# Tuning an antibody against a DUF2384 domain

The target was a DUF2384 domain-containing protein from Spirosomataceae, and the binder was an antibody Fv. Every structure and every verdict on binding here came from a prediction, with nothing measured.

Target, possibly one domain of the protein: MQKSHSLSEVHAKGIEVFENQEDFEVWLHAKIPALLNQKPLDLVDSEMGRKQVLNILNAILHGIHT

Starting design: VH: QVQLVQSGAEVKKPGSSVKVSCKASGGTFSRSLVSWVRQAPGQGLEWMGWIFPLINITNYAQKFQGRVIITADESSNTAYMELNSLKSEDTAVYYCAKKPNSSEEEEEEPSGFGLNIWGQGTMVTVSS VL: DIVLTQTPLSLPVSLGDQASISCRSSQSFQSEFSKLLVHWYLQKPGQSPKLLIYKVSDRASGVPDRFSGSGSGTDFTLKISRVEAEDLGVYFCSQRTEKNFWTFGAGTKLELK

Folding the sequences together gives this model.
Amino acid sequence: MQKSHSLSEVHAKGIEVFENQEDFEVWLHAKIPALLNQKPLDLVDSEMGRKQVLNILNAILHGIHT
Amino acid sequence: QVQLVQSGAEVKKPGSSVKVSCKASGGTFSRSLVSWVRQAPGQGLEWMGWIFPLINITNYAQKFQGRVIITADESSNTAYMELNSLKSEDTAVYYCAKKPNSSEEEEEEPSGFGLNIWGQGTMVTVSS
Amino acid sequence: DIVLTQTPLSLPVSLGDQASISCRSSQSFQSEFSKLLVHWYLQKPGQSPKLLIYKVSDRASGVPDRFSGSGSGTDFTLKISRVEAEDLGVYFCSQRTEKNFWTFGAGTKLELK
Repeated sequence: MQKSHSLSEVHAKGIEVFENQEDFEVWLHAKIPALLNQKPLDLVDSEMGRKQVLNILNAILHGIHT
Repeated sequence: QVQLVQSGAEVKKPGSSVKVSCKASGGTFSRSLVSWVRQAPGQGLEWMGWIFPLINITNYAQKFQGRVIITADESSNTAYMELNSLKSEDTAVYYCAKKPNSSEEEEEEPSGFGLNIWGQGTMVTVSS
Repeated sequence: DIVLTQTPLSLPVSLGDQASISCRSSQSFQSEFSKLLVHWYLQKPGQSPKLLIYKVSDRASGVPDRFSGSGSGTDFTLKISRVEAEDLGVYFCSQRTEKNFWTFGAGTKLELK
């Protein structure tokens, strides 16, 4: 059931979504409404936070492809 | 390669508003942050704000907070910058700028930095 | 707020001279995901700024190798090994802040003596 998510996985997904490292870094520092106006950068230090960030990135990616 | 084409020069009175457009041609705004930068005559570059059209979020420089509205229309590949309550010190050339989109068929740097693509600029003159 | 201090503000040269432009940032920050890197732009009269150097030292496409960038922490330098007439104009350094603001130096005008 439980799967650990690495910082490397977050980075790879972020680049897949934004296709630009600097734009992904801008997103990491932005207050995101879907994250209750928290910065993704403030969440990635914990496993739960990394899962939340990955879920948002996957949702954005799915919306691009649909 | 993407080109950014901006709307034409404008002359405005103090207290009025201006809305400058920035249209992408030869590509899209997809996945790209779009920035607005201005330059008063004989002065340096001043960043005003950006929009992430993909996720529809914006960030404004504190100096312009409450006066600037940056929007984008993905269907027309156009970004807009509206500056309200114009003053004579708002006389400047206004630029839109972005990084290249990722492309399988063009030169690209998926991890690229800096503003590589600039519009031609829009002169806005505020005079009584 | 990050302040970028460029020196000199005016740099008169003869063609063929070596030129050096300094950019000092009031802050630095790096993390695994985020680096506040310096970029350099050249603006020729009547033109939009053009990206010259990104990520401190990487030349943009089409930029000759007589341009080089270096630096780390808070101190960054742009060098031109042999100034040509096409190099004249205003050079700006820039940096993204941790608050996702972009800041520019005041500019350095490279001009003929």

Antibody residues carry H: or L: for the heavy or light chain, numbered sequentially along each. Unprefixed residues belong to the target.

The starting design sat over a largely helical, acidic stretch of the target. H:R31 formed a salt bridge with E19, H:K99 with E22 and D23, and L:R96 with E25. In CDR-H2, H:W50, H:F52, H:L54 and H:I55 covered a hydrophobic surface made of F18, V26, W27, I60 and I64. CDR-H3 lay along E19 to E22, while L:F33 reached toward L7, H11 and their neighbors.

## Step 1: H:F113L, L:F33A and L:R96G

Together, these mutations were predicted to be harmful. H:F113 had rested against Q21 and E22, L:F33 against L7, H11, L28, L41 and V44, and L:R96 had paired with E25. Two aromatic rings and a charge went at once, and the variant had no reliable pose to show which mattered most.

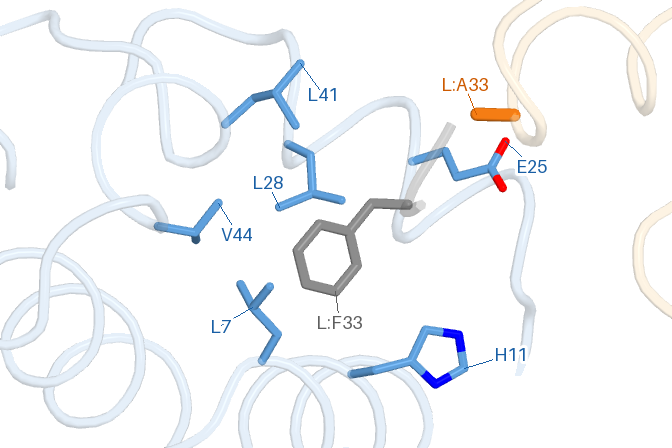
L:F33A laid onto the earlier pose near L7, H11 and L28, with the old side chain gray, the new one orange and target residues blue. In every panel, a dashed line is a polar contact in that particular model; some don't hold up in repeat predictions, and the text doesn't count them.

## Step 2: L:N100L

The prediction for L:N100L was that it harmed binding. This CDR-L3 asparagine had touched V26 and hydrogen-bonded to its backbone. The variant could not be placed confidently, but leucine's side chain cannot make that bond, which may explain the setback.

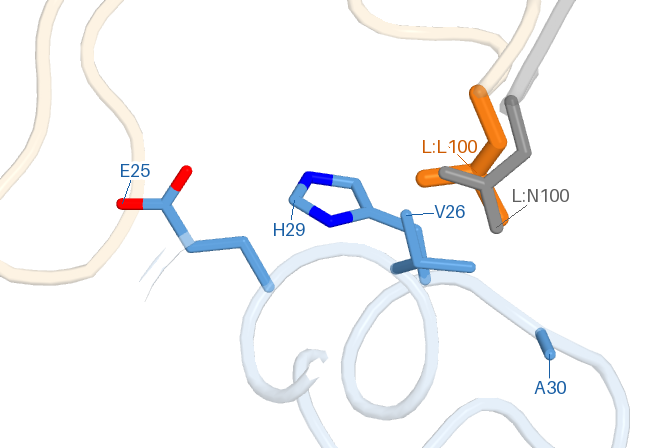
L:N100L beside E25, V26 and H29.

## Step 3: H:I55F and L:S34V

This pair was predicted to be harmful, too. H:I55 had nestled against W27 and I60, and L:S34 had hydrogen-bonded to H29. A phenyl ring might crowd the first site, and valine lacks the hydroxyl used at the second. With no trustworthy pose, both remained guesses.

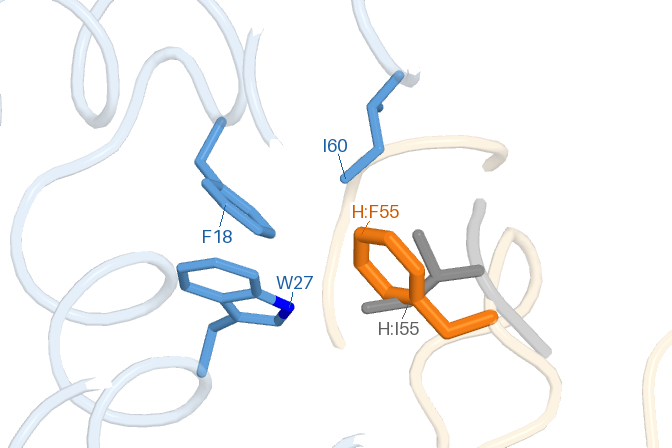
H:I55F with F18, W27 and I60.

## Step 4: L:W102F

Swapping this CDR-L3 tryptophan for phenylalanine was predicted to be harmless, though no gain. The old ring grazed E22 and the new one grazed V26, suggesting that little depended on ring size. The starting design stayed in place.

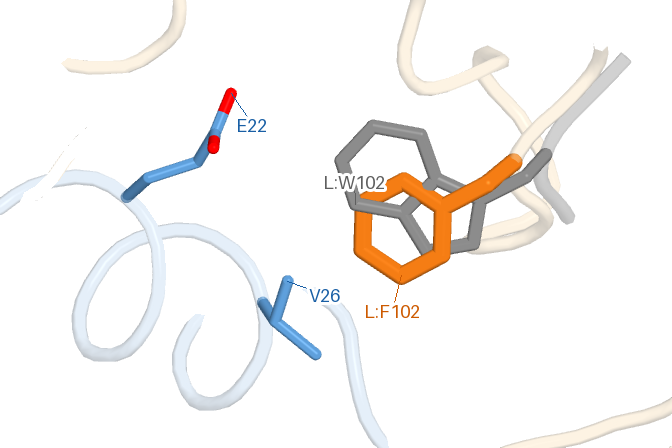
L:W102F near E22 and V26.

## Step 5: H:G112V and L:N100G

Predicted binding suffered with these two mutations. The backbone of H:G112 had hydrogen-bonded to N20, and a branched valine could have strained that part of CDR-H3. Glycine at L:100 left no side chain to meet V26. No dependable pose emerged to separate the effects.

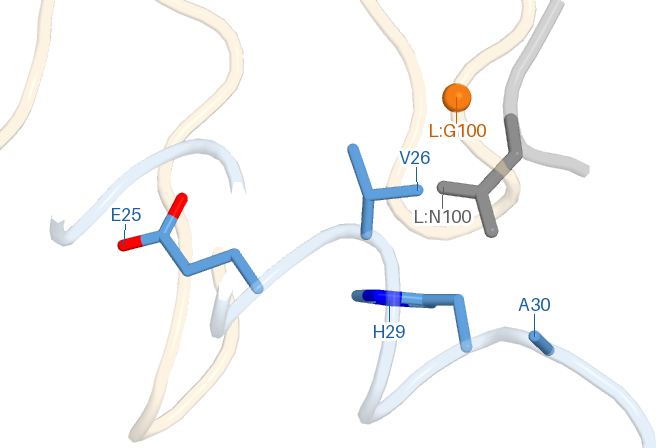
L:N100G laid onto the earlier pose near V26 and H29.

## Step 6: H:R31K and L:R96E

The combination was predicted to be very harmful. H:R31 had paired with E19 and leaned on I64, while L:R96 had paired with E25. Lysine kept the first positive charge, but glutamate reversed the second. Repulsion from E25 is a plausible cause, although the pose was uncertain and neither mutation was tested alone.

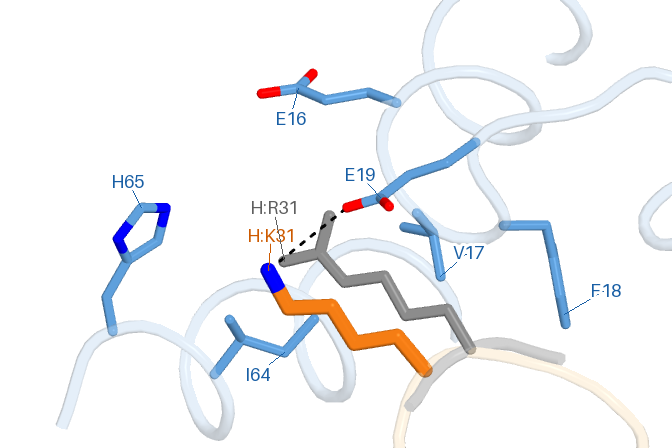
H:R31K near E19 and I64.

## Step 7: H:S32N

H:S32N was predicted to be helpful, and it gave the best design so far. The CDR-H1 serine had only brushed D23, whereas the longer asparagine brushed F18 and N20 as well. Elsewhere, H:I57 gained packing against P33. A slightly larger polar group may fit this spot better, though such light contacts do not fully explain the gain.

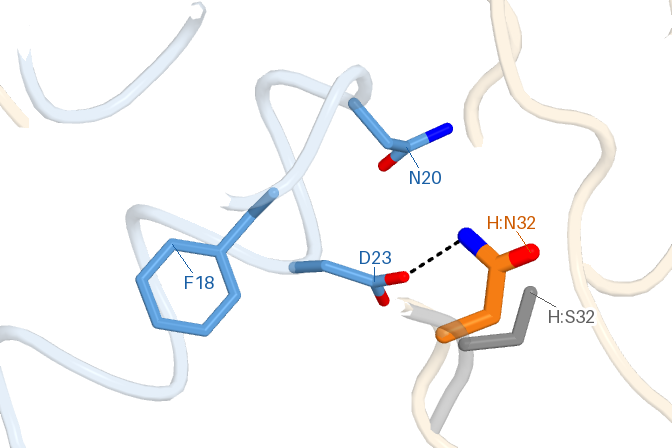
H:S32N beside F18, N20 and D23.

## Step 8: H:S102I, H:F113V and L:E98K

Added to the H:S32N design, this trio was predicted to do serious harm. H:S102 had touched E19, H:F113 had covered Q21 and E22, and L:E98 had only skimmed H29. Losing the broad ring at H:113 is one candidate explanation, but the modelled complex was too uncertain to assign blame.

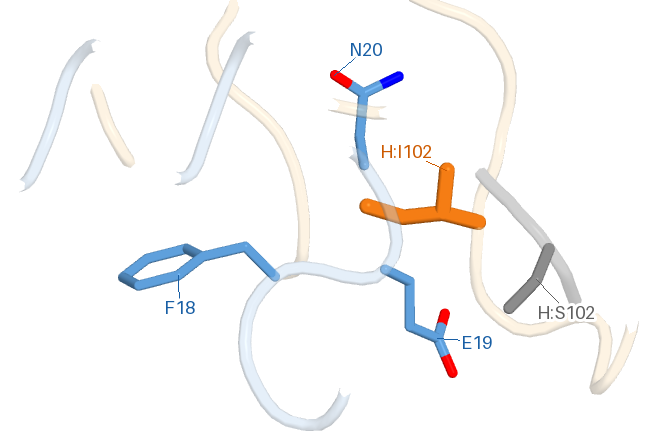
H:S102I laid onto the earlier pose near F18, E19 and N20.

## Step 9: H:I55A

On its own, H:I55A was predicted to be very harmful. In the best design so far, this isoleucine packed against I60, and alanine probably left that hydrophobic contact unfilled. No convincing pose was found. Since step 3's phenylalanine also fared poorly, albeit alongside another mutation, the site may prefer a medium-sized aliphatic side chain.

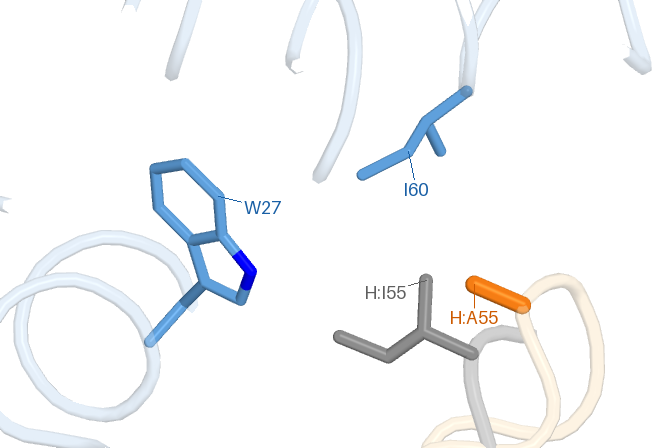
H:I55A with W27 and I60.

## Step 10: L:R96N

A large predicted loss followed from L:R96N alone. The arginine had formed a salt bridge with E25, which a short, neutral asparagine cannot replace. Although the variant's placement was unclear, the result suggests that this charge pair matters, consistent with steps 1 and 6.

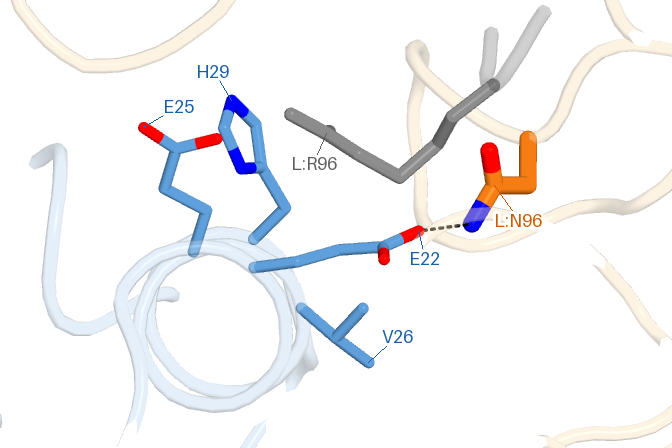
L:R96N near E22, E25 and V26.

## Step 11: H:R31Y, H:L33T and H:S103K

These three were predicted to be strongly harmful as a set. H:R31 had bonded to E19 and the backbone of E16, H:L33 had packed on V26 with a backbone bond to D23, and H:S103 had hydrogen-bonded to E19. Giving up a salt bridge and some hydrophobic surface may have outweighed any benefit from lysine near E19, but there was no credible pose to check.

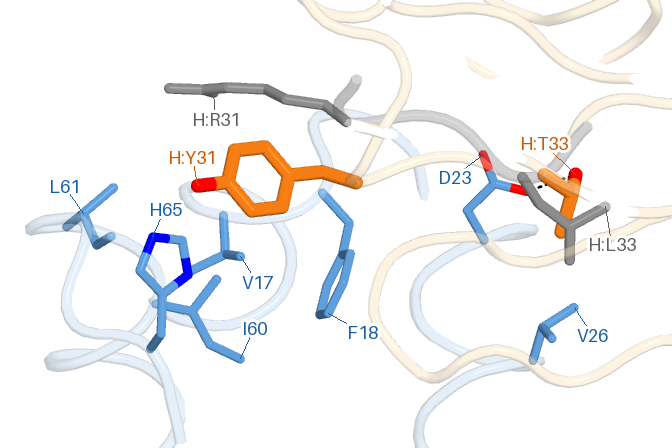
H:R31Y and H:L33T with V17, F18, D23 and V26.

## Step 12: H:S102L, L:E32I and L:N100S

This set was predicted to be helpful and was carried forward with H:S32N. H:L102 kept the serine's packing on E19 and added a backbone-to-backbone hydrogen bond. L:E32 had scarcely reached L7, whereas L:I32 packed against L41, a natural partner for a hydrophobic side chain.

L:S100 no longer packed on H29 but preserved the bond to the V26 backbone, as step 2's leucine side chain could not. Nearby, L:S31 gained a hydrogen bond to E25, and L:F33 let go of L41 and V44. No single mutation could be credited.

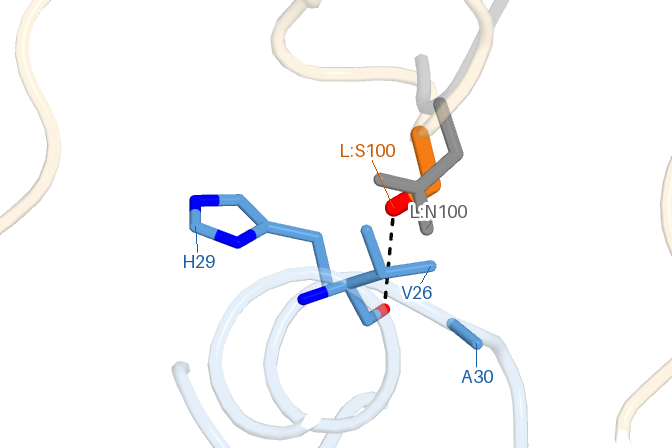
L:N100S beside V26, H29 and A30.

## Step 13: H:R31E, H:F52L and H:G114D

Against the step 12 design, these mutations were predicted to be very harmful. H:R31 had paired with E19, and the backbone of H:G114 had bonded to E22, so both new acids would probably face other acids. H:F52L also shrank a ring that had spanned F18, D23, V26 and W27. The pose was unresolved, and any of the three could have contributed.

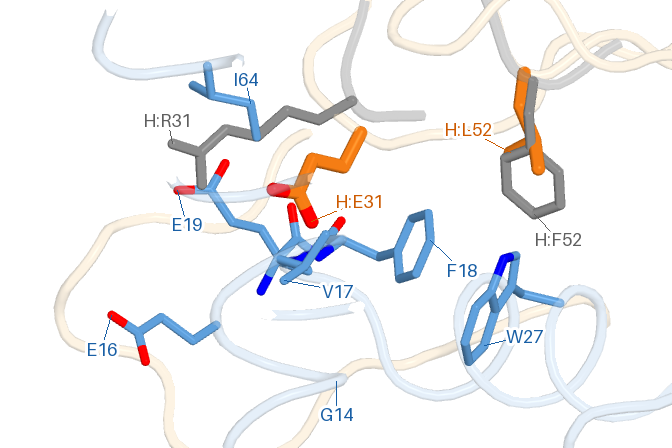
H:R31E and H:F52L laid onto the earlier pose near F18, E19 and W27.

## Step 14: H:N32S and L:S34G

Harm was the prediction for this pair. Back as serine, H:32 brushed only D23, and L:G34 lost the serine's faint contacts with Q21 and E25. L:I32 shifted from L41 to H11 and E25, while L:S31 lost its bond to E25 and L:F33 left L7. The result agreed with step 7, though the CDR-L1 rearrangement may also have played a part.

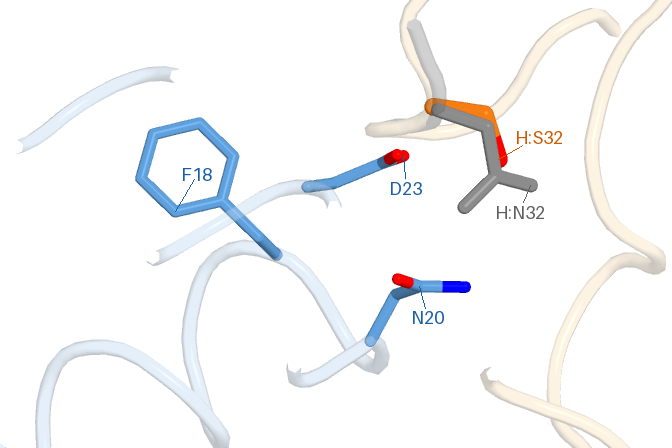
H:N32S beside F18, N20 and D23.

## Step 15: H:L102F and L:S34M

The two larger side chains were predicted to be markedly harmful. H:F102 still packed on E19 but lost the backbone bond, and H:I57 came away from P33. L:M34 pressed against Q21, E22 and E25, where serine had made little contact. That extra packing may have been a poor trade, since methionine offers these polar groups little hydrogen bonding.

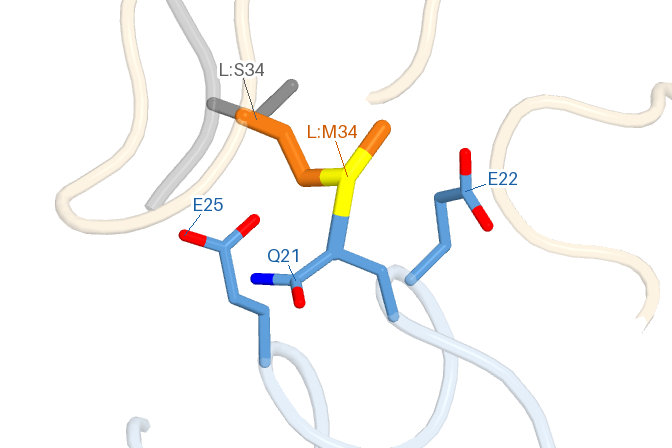
L:S34M with Q21, E22 and E25.

## Step 16: H:L54I and L:F33Q

This pair was predicted to be helpful and was kept. H:L54 had packed on I60 and I64, yet H:I54 only grazed I60. L:F33 had packed on L7, H11, F24 and L28, while L:Q33 lightly touched H11, I15, Q21 and E25.

Those thinner contacts do not explain the gain, which may have come from resettling elsewhere. H:N32 gained a hydrogen bond to the F18 backbone, H:L102 gained a backbone bond to E19, and H:R31 moved its packing from E19 to V17. L:S100 lost its bond to V26, so that bond was apparently dispensable in this setting.

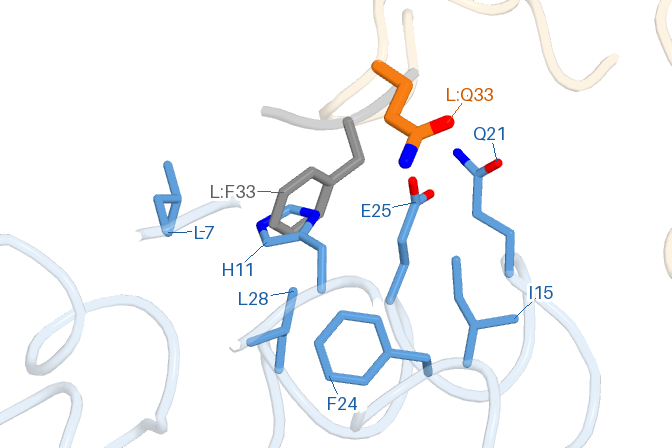
L:F33Q near H11, I15, Q21 and E25.

## The best design

The best design overall came from step 16 and carried H:S32N, H:L54I, H:S102L, L:E32I, L:F33Q and L:N100S. It was predicted to bind far better than the start, with moderate confidence in the modelled interface.

Final design: VH: QVQLVQSGAEVKKPGSSVKVSCKASGGTFSRNLVSWVRQAPGQGLEWMGWIFPIINITNYAQKFQGRVIITADESSNTAYMELNSLKSEDTAVYYCAKKPNLSEEEEEEPSGFGLNIWGQGTMVTVSS VL: DIVLTQTPLSLPVSLGDQASISCRSSQSFQSIQSKLLVHWYLQKPGQSPKLLIYKVSDRASGVPDRFSGSGSGTDFTLKISRVEAEDLGVYFCSQRTEKSFWTFGAGTKLELK

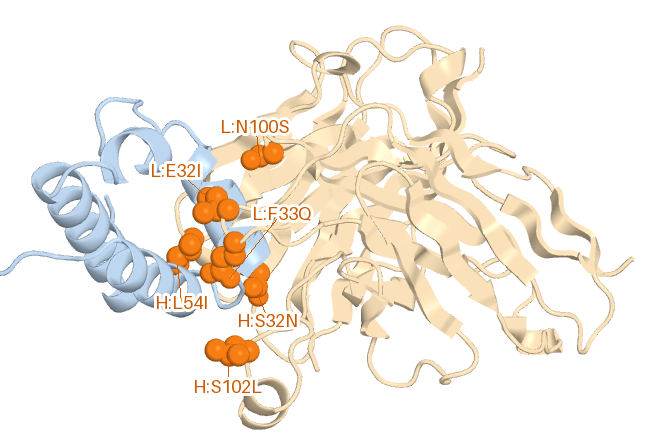
The final complex, with the target pale blue, the binder pale orange and the side chains that differ from the start as orange spheres.

## What this target wants

The predictions favored positive charges facing the acidic stretch: H:R31 at E19, H:K99 at E22 and D23, and L:R96 at E25. Only L:R96 was tested alone, and H:K99 was never varied.

They also favored hydrophobic cover for F18, V26, W27 and I60, supplied by H:L33, H:W50, H:F52 and H:I55, with the clearest evidence for isoleucine at H:55. The ring of H:F113 stayed over Q21 and E22, and H:G114 kept its backbone bond to E22.

Around this core, the predictions preferred asparagine at H:32 and a small polar residue at L:100. Leucine at H:102 and isoleucine at L:32 appeared in a helpful combination, and L:33 did not need to stay aromatic.

On these predictions, avoid removing the charge at L:96, shrinking H:55 to alanine or putting leucine at L:100. Acids facing E19, E22 or E25 and bulkier hydrophobic residues at L:34 also looked unfavorable, though they were only tried in combination.